Designing a nanobody against a bacterial DUF1273 family protein

This site mixes oily and charged chemistry. Aromatic and aliphatic side chains from helices and strands lie among lysines, glutamates and exposed loop backbone, so a binder has to cover the nonpolar surface while leaving the polar groups with partners or water. All structures here are computed, and each gain or loss in binding reflects how a structure prediction model rates the interface, not a measurement.

Target, a bacterial DUF1273 family protein: MNKKVFISGSISIKRLPKEALKSIDKIISKKFEILVGDARGVDSLVQRYCASRGYYNVKVYSIYDIPRNKISDKFRFEKVEVTESVRRKRESERQQAKDQAMTRDCDYCLVIWNGKSKGSYANILRAKELKKGLKVVINN

Starting nanobody: DVQLVESGGGLVQPGGSLRLSCAASESIPPSQPMAWYRQGPGEQRELVAVIISPDLPVYADSVKGRFTISRDNAKNMVYLLMSNLRPEDTAVYYCNRLNGTPWGQGTQVTVSS

A model of the two together, with the target as the first chain:
Amino acid sequence: MNKKVFISGSISIKRLPKEALKSIDKIISKKFEILVGDARGVDSLVQRYCASRGYYNVKVYSIYDIPRNKISDKFRFEKVEVTESVRRKRESERQQAKDQAMTRDCDYCLVIWNGKSKGSYANILRAKELKKGLKVVINN
Amino acid sequence: DVQLVESGGGLVQPGGSLRLSCAASESIPPSQPMAWYRQGPGEQRELVAVIISPDLPVYADSVKGRFTISRDNAKNMVYLLMSNLRPEDTAVYYCNRLNGTPWGQGTQVTVSS
Repeated sequence: MNKKVFISGSISIKRLPKEALKSIDKIISKKFEILVGDARGVDSLVQRYCASRGYYNVKVYSIYDIPRNKISDKFRFEKVEVTESVRRKRESERQQAKDQAMTRDCDYCLVIWNGKSKGSYANILRAKELKKGLKVVINN
Repeated sequence: DVQLVESGGGLVQPGGSLRLSCAASESIPPSQPMAWYRQGPGEQRELVAVIISPDLPVYADSVKGRFTISRDNAKNMVYLLMSNLRPEDTAVYYCNRLNGTPWGQGTQVTVSS
């Protein structure tokens, strides 16, 4: 019951594919904790789906004091502290701290990827490097 | 910089098989993901399969269970084994590095009874 799944994906995705929904349903049935970011796209879609299922074993990560997107007040929140040197970097590079934290914290990763986004690709590589369980779902 | 040449396409009946090949003009790092894309008539180019690492091929839903991507790094080759082909698989097939440019000429696959 203490297993944690980091779900991530491309910000350009507008709808979760059926394979992703089946995977999320399995995670919900096992009562695993979902770790998810605060971005638009997959992050927000996953949060909305969980809320629509009445599933609140979800932790939203953000580098900000107030997450960009946290769909339900019932979700937990984790602020990721960034170092001063990271704070001076581009937004995309600063957001990597959040993804690194979720990859470290999880047992399994589910990546819903448009086949193009560099952030999702980086998450795939991180999961492999840290030997986490990994499933990748392509959404063209 | 790196040239990629696709081959192995052709006309095939539904249910048939083809093996597409992609020859690279120079060595591609084993860590560089390689992919097959396709573009049907009037359609946008779409990702069909990507081999991120030898133990991590990933497929579009429409081809899962029917197509297999593989690579031979010693020969600078990438392959797409297509089986149980359907008319909707008709397209020009391209290989590339993940998110790479430029595109080659592609190889035409036509599935028709």

Residues are numbered sequentially along each chain, not by an antibody scheme. Each mutant is made from the working design, the best so far, and compared with it. Changes are always in the binder.

1. D55T and L56K alter CDR2, where D55 forms a salt bridge with the target's K128 and L56 rests on its L134. Predicted affinity following these changes turns out far lower. The model cannot place the mutant reliably. Losing the salt bridge or putting a charge against a leucine could each be costly, and this pair cannot separate the two.

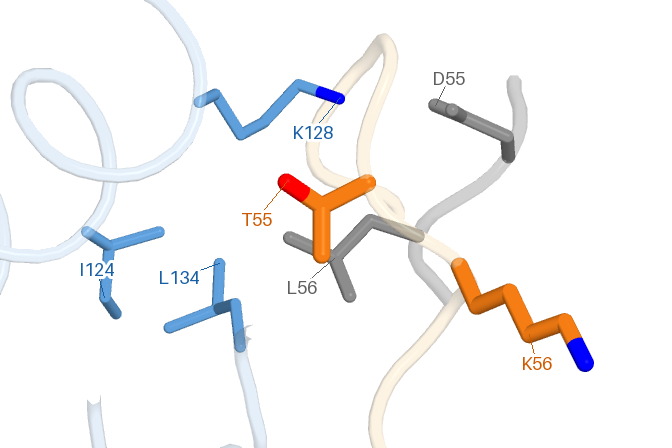
D55T and L56K, laid onto the earlier pose near the target's I124, K128 and L134, with old side chains gray, new ones orange and target residues blue. Only one of the repeated predictions is pictured each time, with dashes for its possible hydrogen bonds; the discussion ignores those that don't recur across predictions.

2. I52K replaces a CDR2 isoleucine that lies against the target's I124. Here is what it does to the binder: it sharply lowers predicted affinity. No dependable binding mode emerges, probably because lysine would have to shed water to enter this hydrophobic patch.

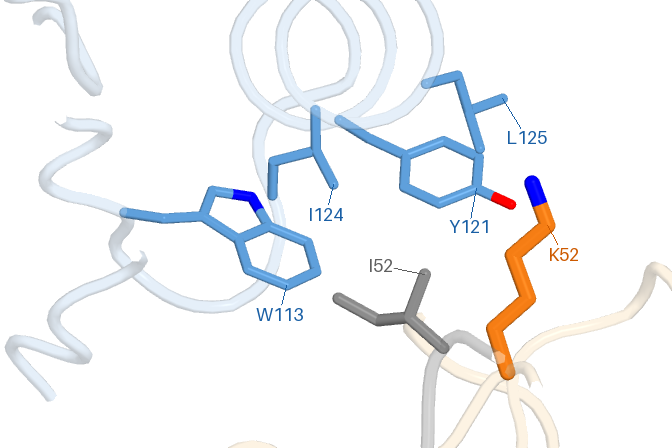
I52K, laid onto the earlier pose near the target's W113, Y121, I124 and L125.

3. S53R changes a CDR2 serine touching the target's K128, and L98G removes a CDR3 side chain that meets its W113 and Y121. Assessed in the model, the mutant falls far below the working design. R53 finds no stable partner, G98 only grazes Y121, and the binder shifts. Its S31, P33 and Y37 gain contacts, while its N99 loses a hydrogen bond to the target's K116 backbone. Arginine beside a lysine is a plausible liability, but neither change is isolated.

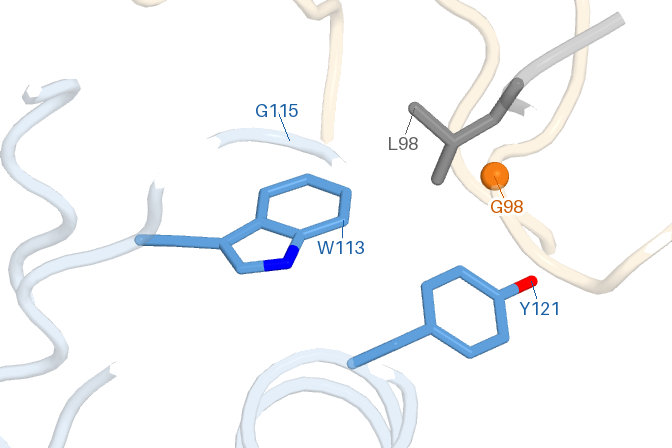
L98G, with the target's W113, G115 and Y121.

4. S53Y changes that serine alone, again next to the target's K128. With tyrosine in place, the binder is predicted to underperform the working design. Y53 hardly reaches K128, although the binder's I52 gains contact with the target's Y121. The ring may be too bulky to sit where serine does.

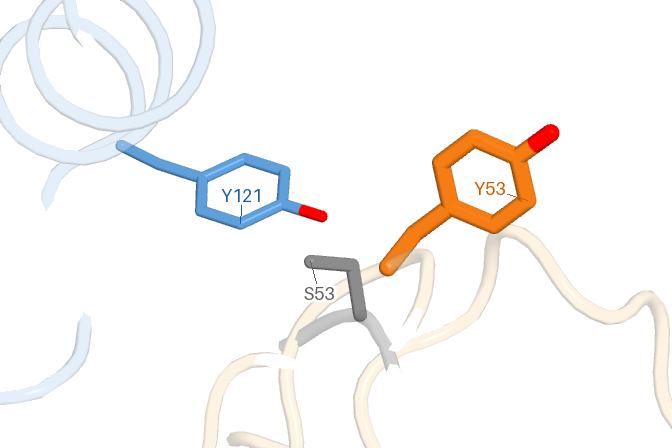
S53Y, with the old binder laid onto the new pose near the target's Y121.

5. N99F replaces the CDR3 asparagine that hydrogen-bonds to the backbone of the target's K116. Predicted affinity turns out higher, and this mutant becomes the working design. F99 nestles among the target's W113, K116, K118 and Y121. Aromatic rings and the hydrocarbon stems of lysines offer nonpolar surface, which probably repays the lost hydrogen bond.

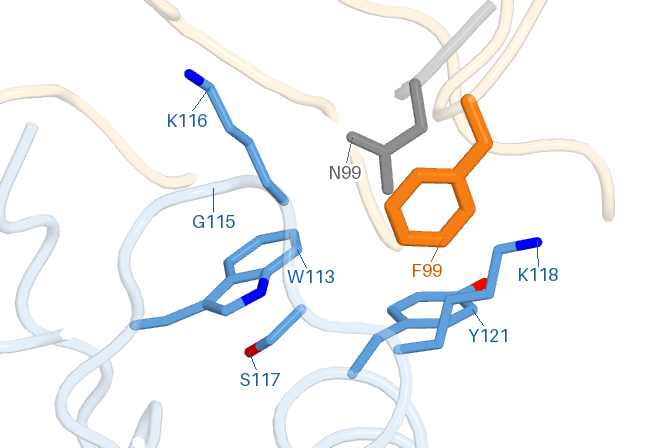
N99F, with the target's W113, K116, K118 and Y121.

6. S53Q lengthens the serine, which in the new working design hydrogen-bonds to the target's K128. In the model, this change lowers affinity. Q53 only brushes K128. Glutamine can hydrogen-bond too, so the trouble is probably length, consistent with arginine and tyrosine also failing to engage this lysine.

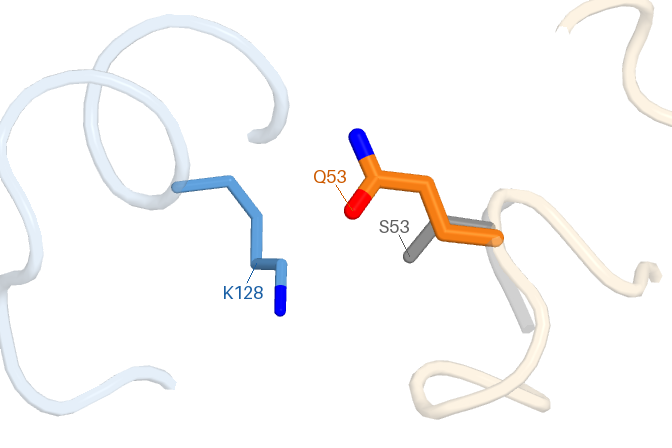
S53Q, with the target's K128.

7. L56F and P57I alter neighbouring CDR2 residues: L56 now leans on the target's K128, while P57 has no lasting contact. Assessed together, they give a binder predicted to perform much like the working design, so neither is kept. F56 spreads over the target's I124, K128 and L134, and I57 stays unengaged. The binder's L47 and D61 gain contacts, but its S53–K128 hydrogen bond and the salt bridge from its K64 to the target's E19 disappear. Gains and losses may cancel.

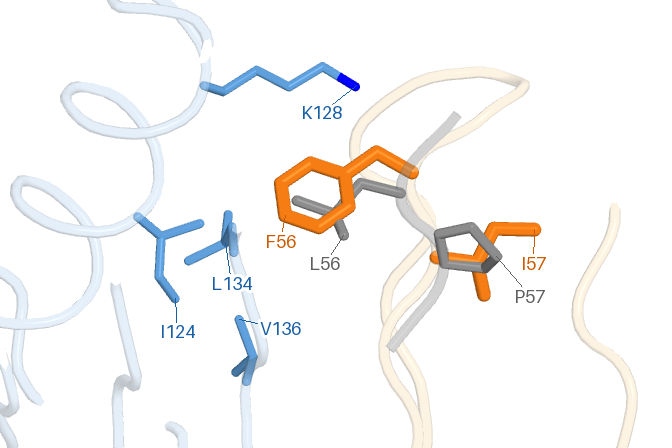
L56F and P57I, with the target's I124, K128, L134 and V136.

8. F99W enlarges the ring that sits among the target's W113, K116, K118 and Y121. With it in place, the binder roughly matches the working design in predicted binding, and F99 stays. W99 hydrogen-bonds to the K116 backbone and keeps the other contacts except W113, while the binder's L56 picks up the target's L134. Extra ring area seems to offer no net benefit.

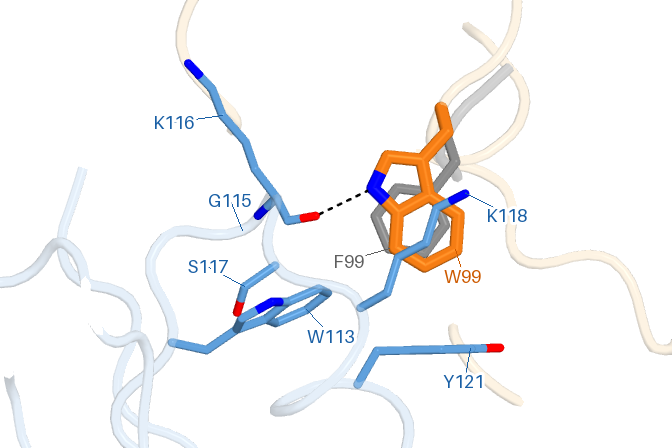
F99W, with the target's W113, K116, K118 and Y121.

9. F99P swaps the same phenylalanine, with its contacts to W113, K116, K118 and Y121, for proline. Predicted affinity turns out higher, and P99 is carried forward. Of those target residues, proline touches only Y121. Elsewhere, the binder's S31 gains a backbone hydrogen bond with K128, P33 meets L125, and Y37 hydrogen-bonds to the G115 backbone, while S53 and L56 let go of K128. Proline may shape CDR3 so that the binder seats better. Mutant 3 gains the same contacts, however, so they cannot be the whole explanation.

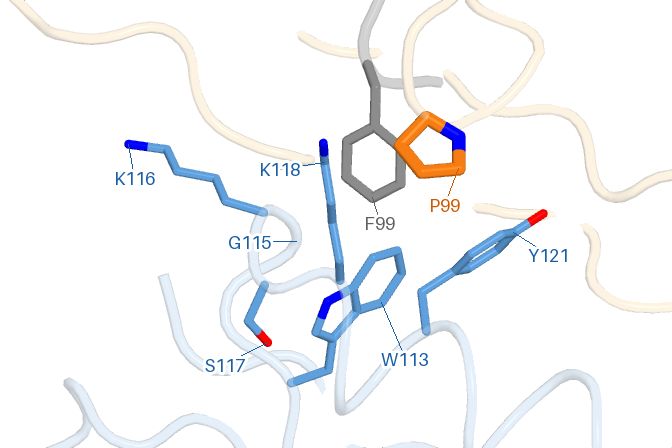
F99P, with the target's W113, K116, K118 and Y121.

10. V58L extends a CDR2 valine that spans the target's strand residues V136 and I138. Its effect is to lower predicted affinity. L58 keeps V136 but loses I138. The binder's S31 and I52 also lose their backbone hydrogen bonds with K128, and its P33 leaves L125. The longer side chain probably nudges the binder out of position.

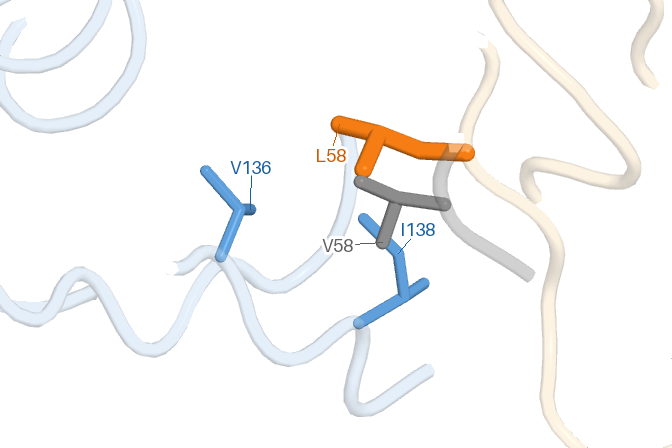
V58L, with the target's V136 and I138.

11. Y59I replaces a CDR2 tyrosine that only skims the target's I138. Assessed computationally, the mutant falls far short of the working design. I59 makes the same marginal contact, so the contacts do not explain the drop. Tyrosine may support the nanobody's own structure.

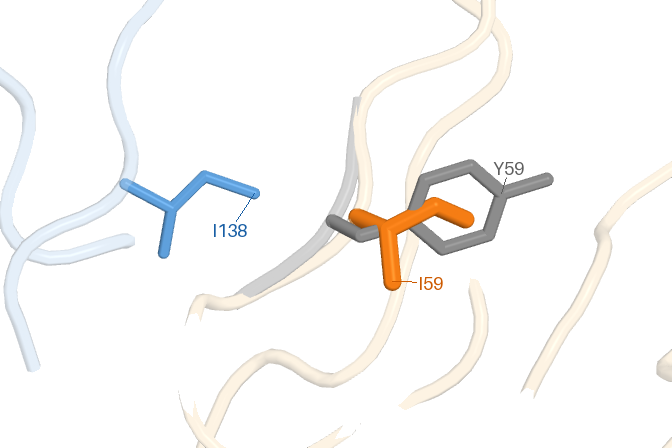
Y59I, with the target's I138.

12. V58T trades a methyl for a hydroxyl on the valine touching the target's V136 and I138. With threonine in place, the binder is predicted to underperform the working design by a wide margin. T58 retains both contacts, which suggests a cost for burying a polar group against aliphatic side chains. Taken with leucine, this implies that both shape and hydrophobicity matter here.

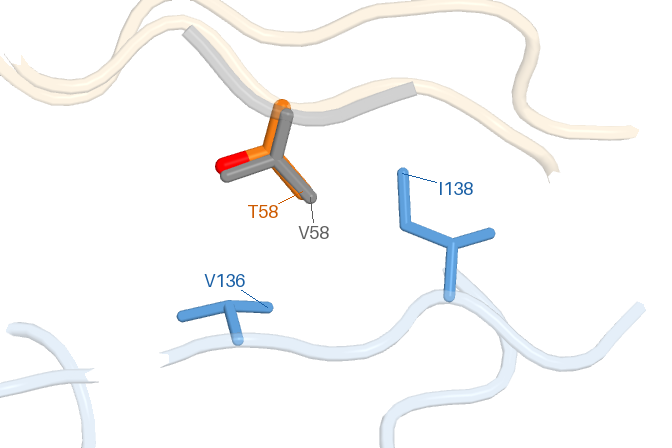
V58T, with the target's V136 and I138.

13. L56F and V58L enlarge two CDR2 residues, the first now touching the target's L134 and the second its V136 and I138. Predicted affinity following the pair turns out lower. F56 reaches both K128 and L134, but L58 again misses I138, and the binder's S31, P33 and I52 lose the same contacts as with V58L alone. Leucine is thus the likely cause, and phenylalanine does not rescue it.

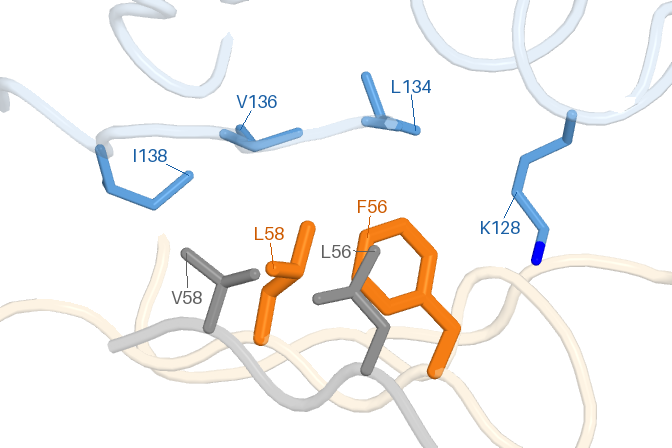
L56F and V58L, with the target's K128, L134, V136 and I138.

14. L56I reshapes the leucine on the target's L134, and Y59K replaces the tyrosine at the edge of its I138. Together they lower predicted affinity steeply. The model finds no trustworthy placement. Losing Y59 is a reasonable suspect given mutant 11, although isoleucine at 56 is untested alone.

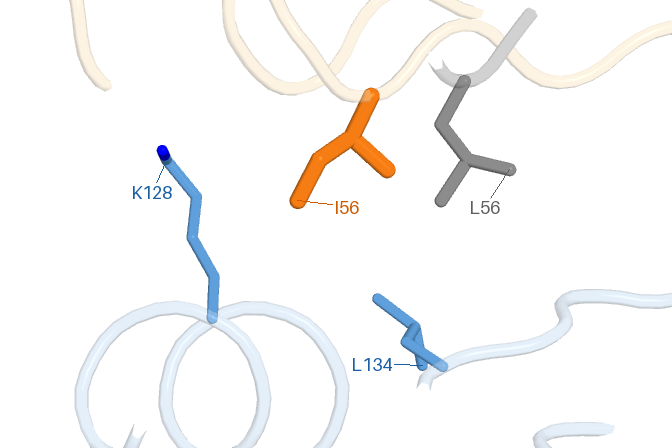
L56I, with the target's K128 and L134.

15. Q32L and P33K alter CDR1, where Q32 lightly touches the target's Y121 and P33 lies on its Y121 and L125. Once assessed, the mutant is predicted to trail the working design by far. Its position on the target is uncertain. Lysine would exchange a rigid nonpolar ring for a flexible charge on an oily helix face, but Q32L may also contribute.

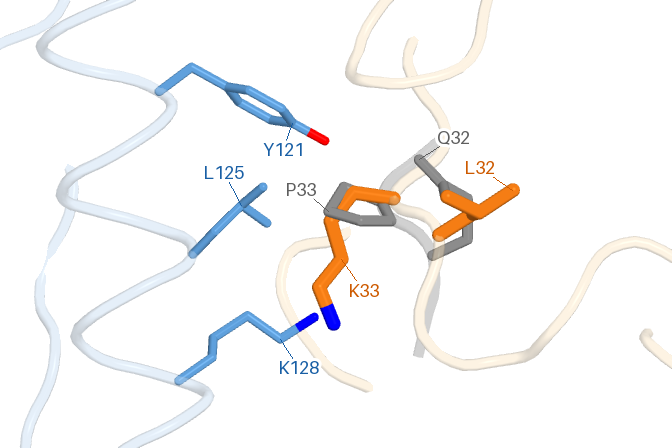
Q32L and P33K, laid onto the earlier pose near the target's Y121, L125 and K128.

16. I52P and L98G change CDR2 and CDR3. I52 contacts the target's I124 and K128, with a backbone hydrogen bond to the latter, and L98 rests on its Y121. With both in place, the binder is predicted to outperform the working design, and both are kept. P52 touches I124, K128 and L134 without that hydrogen bond, while G98 scarcely meets Y121. The binder's P33 gains I124 and a backbone hydrogen bond with Y121, its S31 trades a hydrogen bond for packing against K128, and its E46 leaves N140. A compact proline and a trimmed CDR3 may let the helix settle closer, but neither change can claim the credit alone. L98G is evidently tolerable in this setting, despite mutant 3.

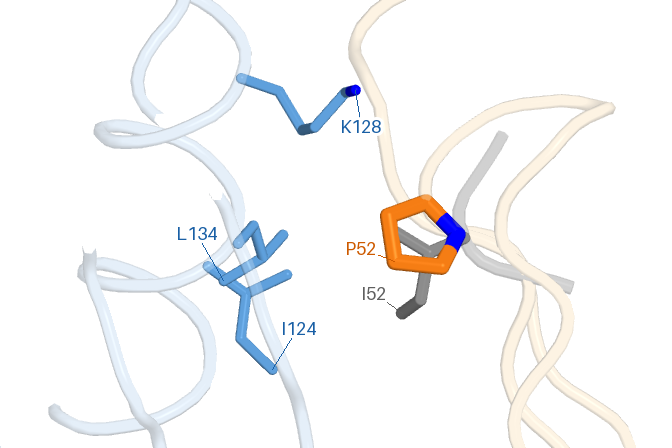
I52P, with the target's I124, K128 and L134.

This last mutant is the best overall. It differs from the start by I52P, L98G and N99P, and its confidently modelled interface is predicted to bind far better.

Final nanobody: DVQLVESGGGLVQPGGSLRLSCAASESIPPSQPMAWYRQGPGEQRELVAVIPSPDLPVYADSVKGRFTISRDNAKNMVYLLMSNLRPEDTAVYYCNRGPGTPWGQGTQVTVSS

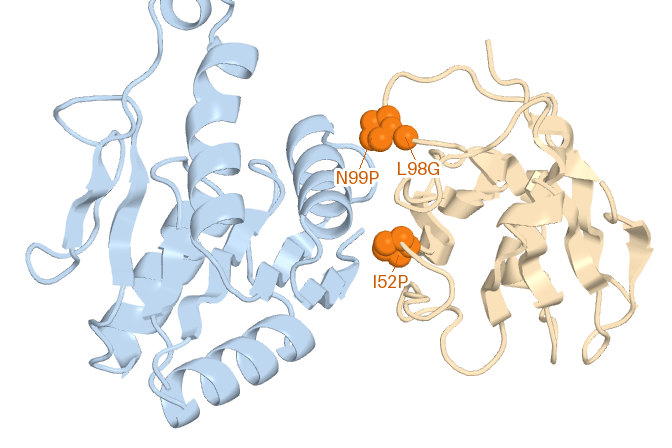
The final complex, with the target pale blue, the binder pale orange and side chains that differ from the start as orange spheres.

The predictions favor compact nonpolar side chains over the target's hydrophobic core of contacts. The binder's P33 covers Y121, I124 and L125, P52 covers I124, K128 and L134, and L56 adds to the cover of L134. Valine at 58 fits V136 and I138. At 99, nonpolar rings do better than asparagine, with proline best; in the final design it meets W113, K116, K118 and Y121, with glycine beside it at 98.

Around these, the modelled interface uses a small serine at 53 to hydrogen-bond with the target's K128. Framework residues contribute too: the binder's L47 and V50 meet W113, Y37 hydrogen-bonds to the G115 backbone, Q44 to K116, and K64 pairs with E19, although these positions are not varied.

The predictions argue against long or bulky residues at 53, a longer or polar residue at 58, and replacing Y59, however slight its contact looks. They also disfavor lysine along the hydrophobic surface, clearly at 52 and tentatively at 33, 56 and 59, where it appears only alongside another change.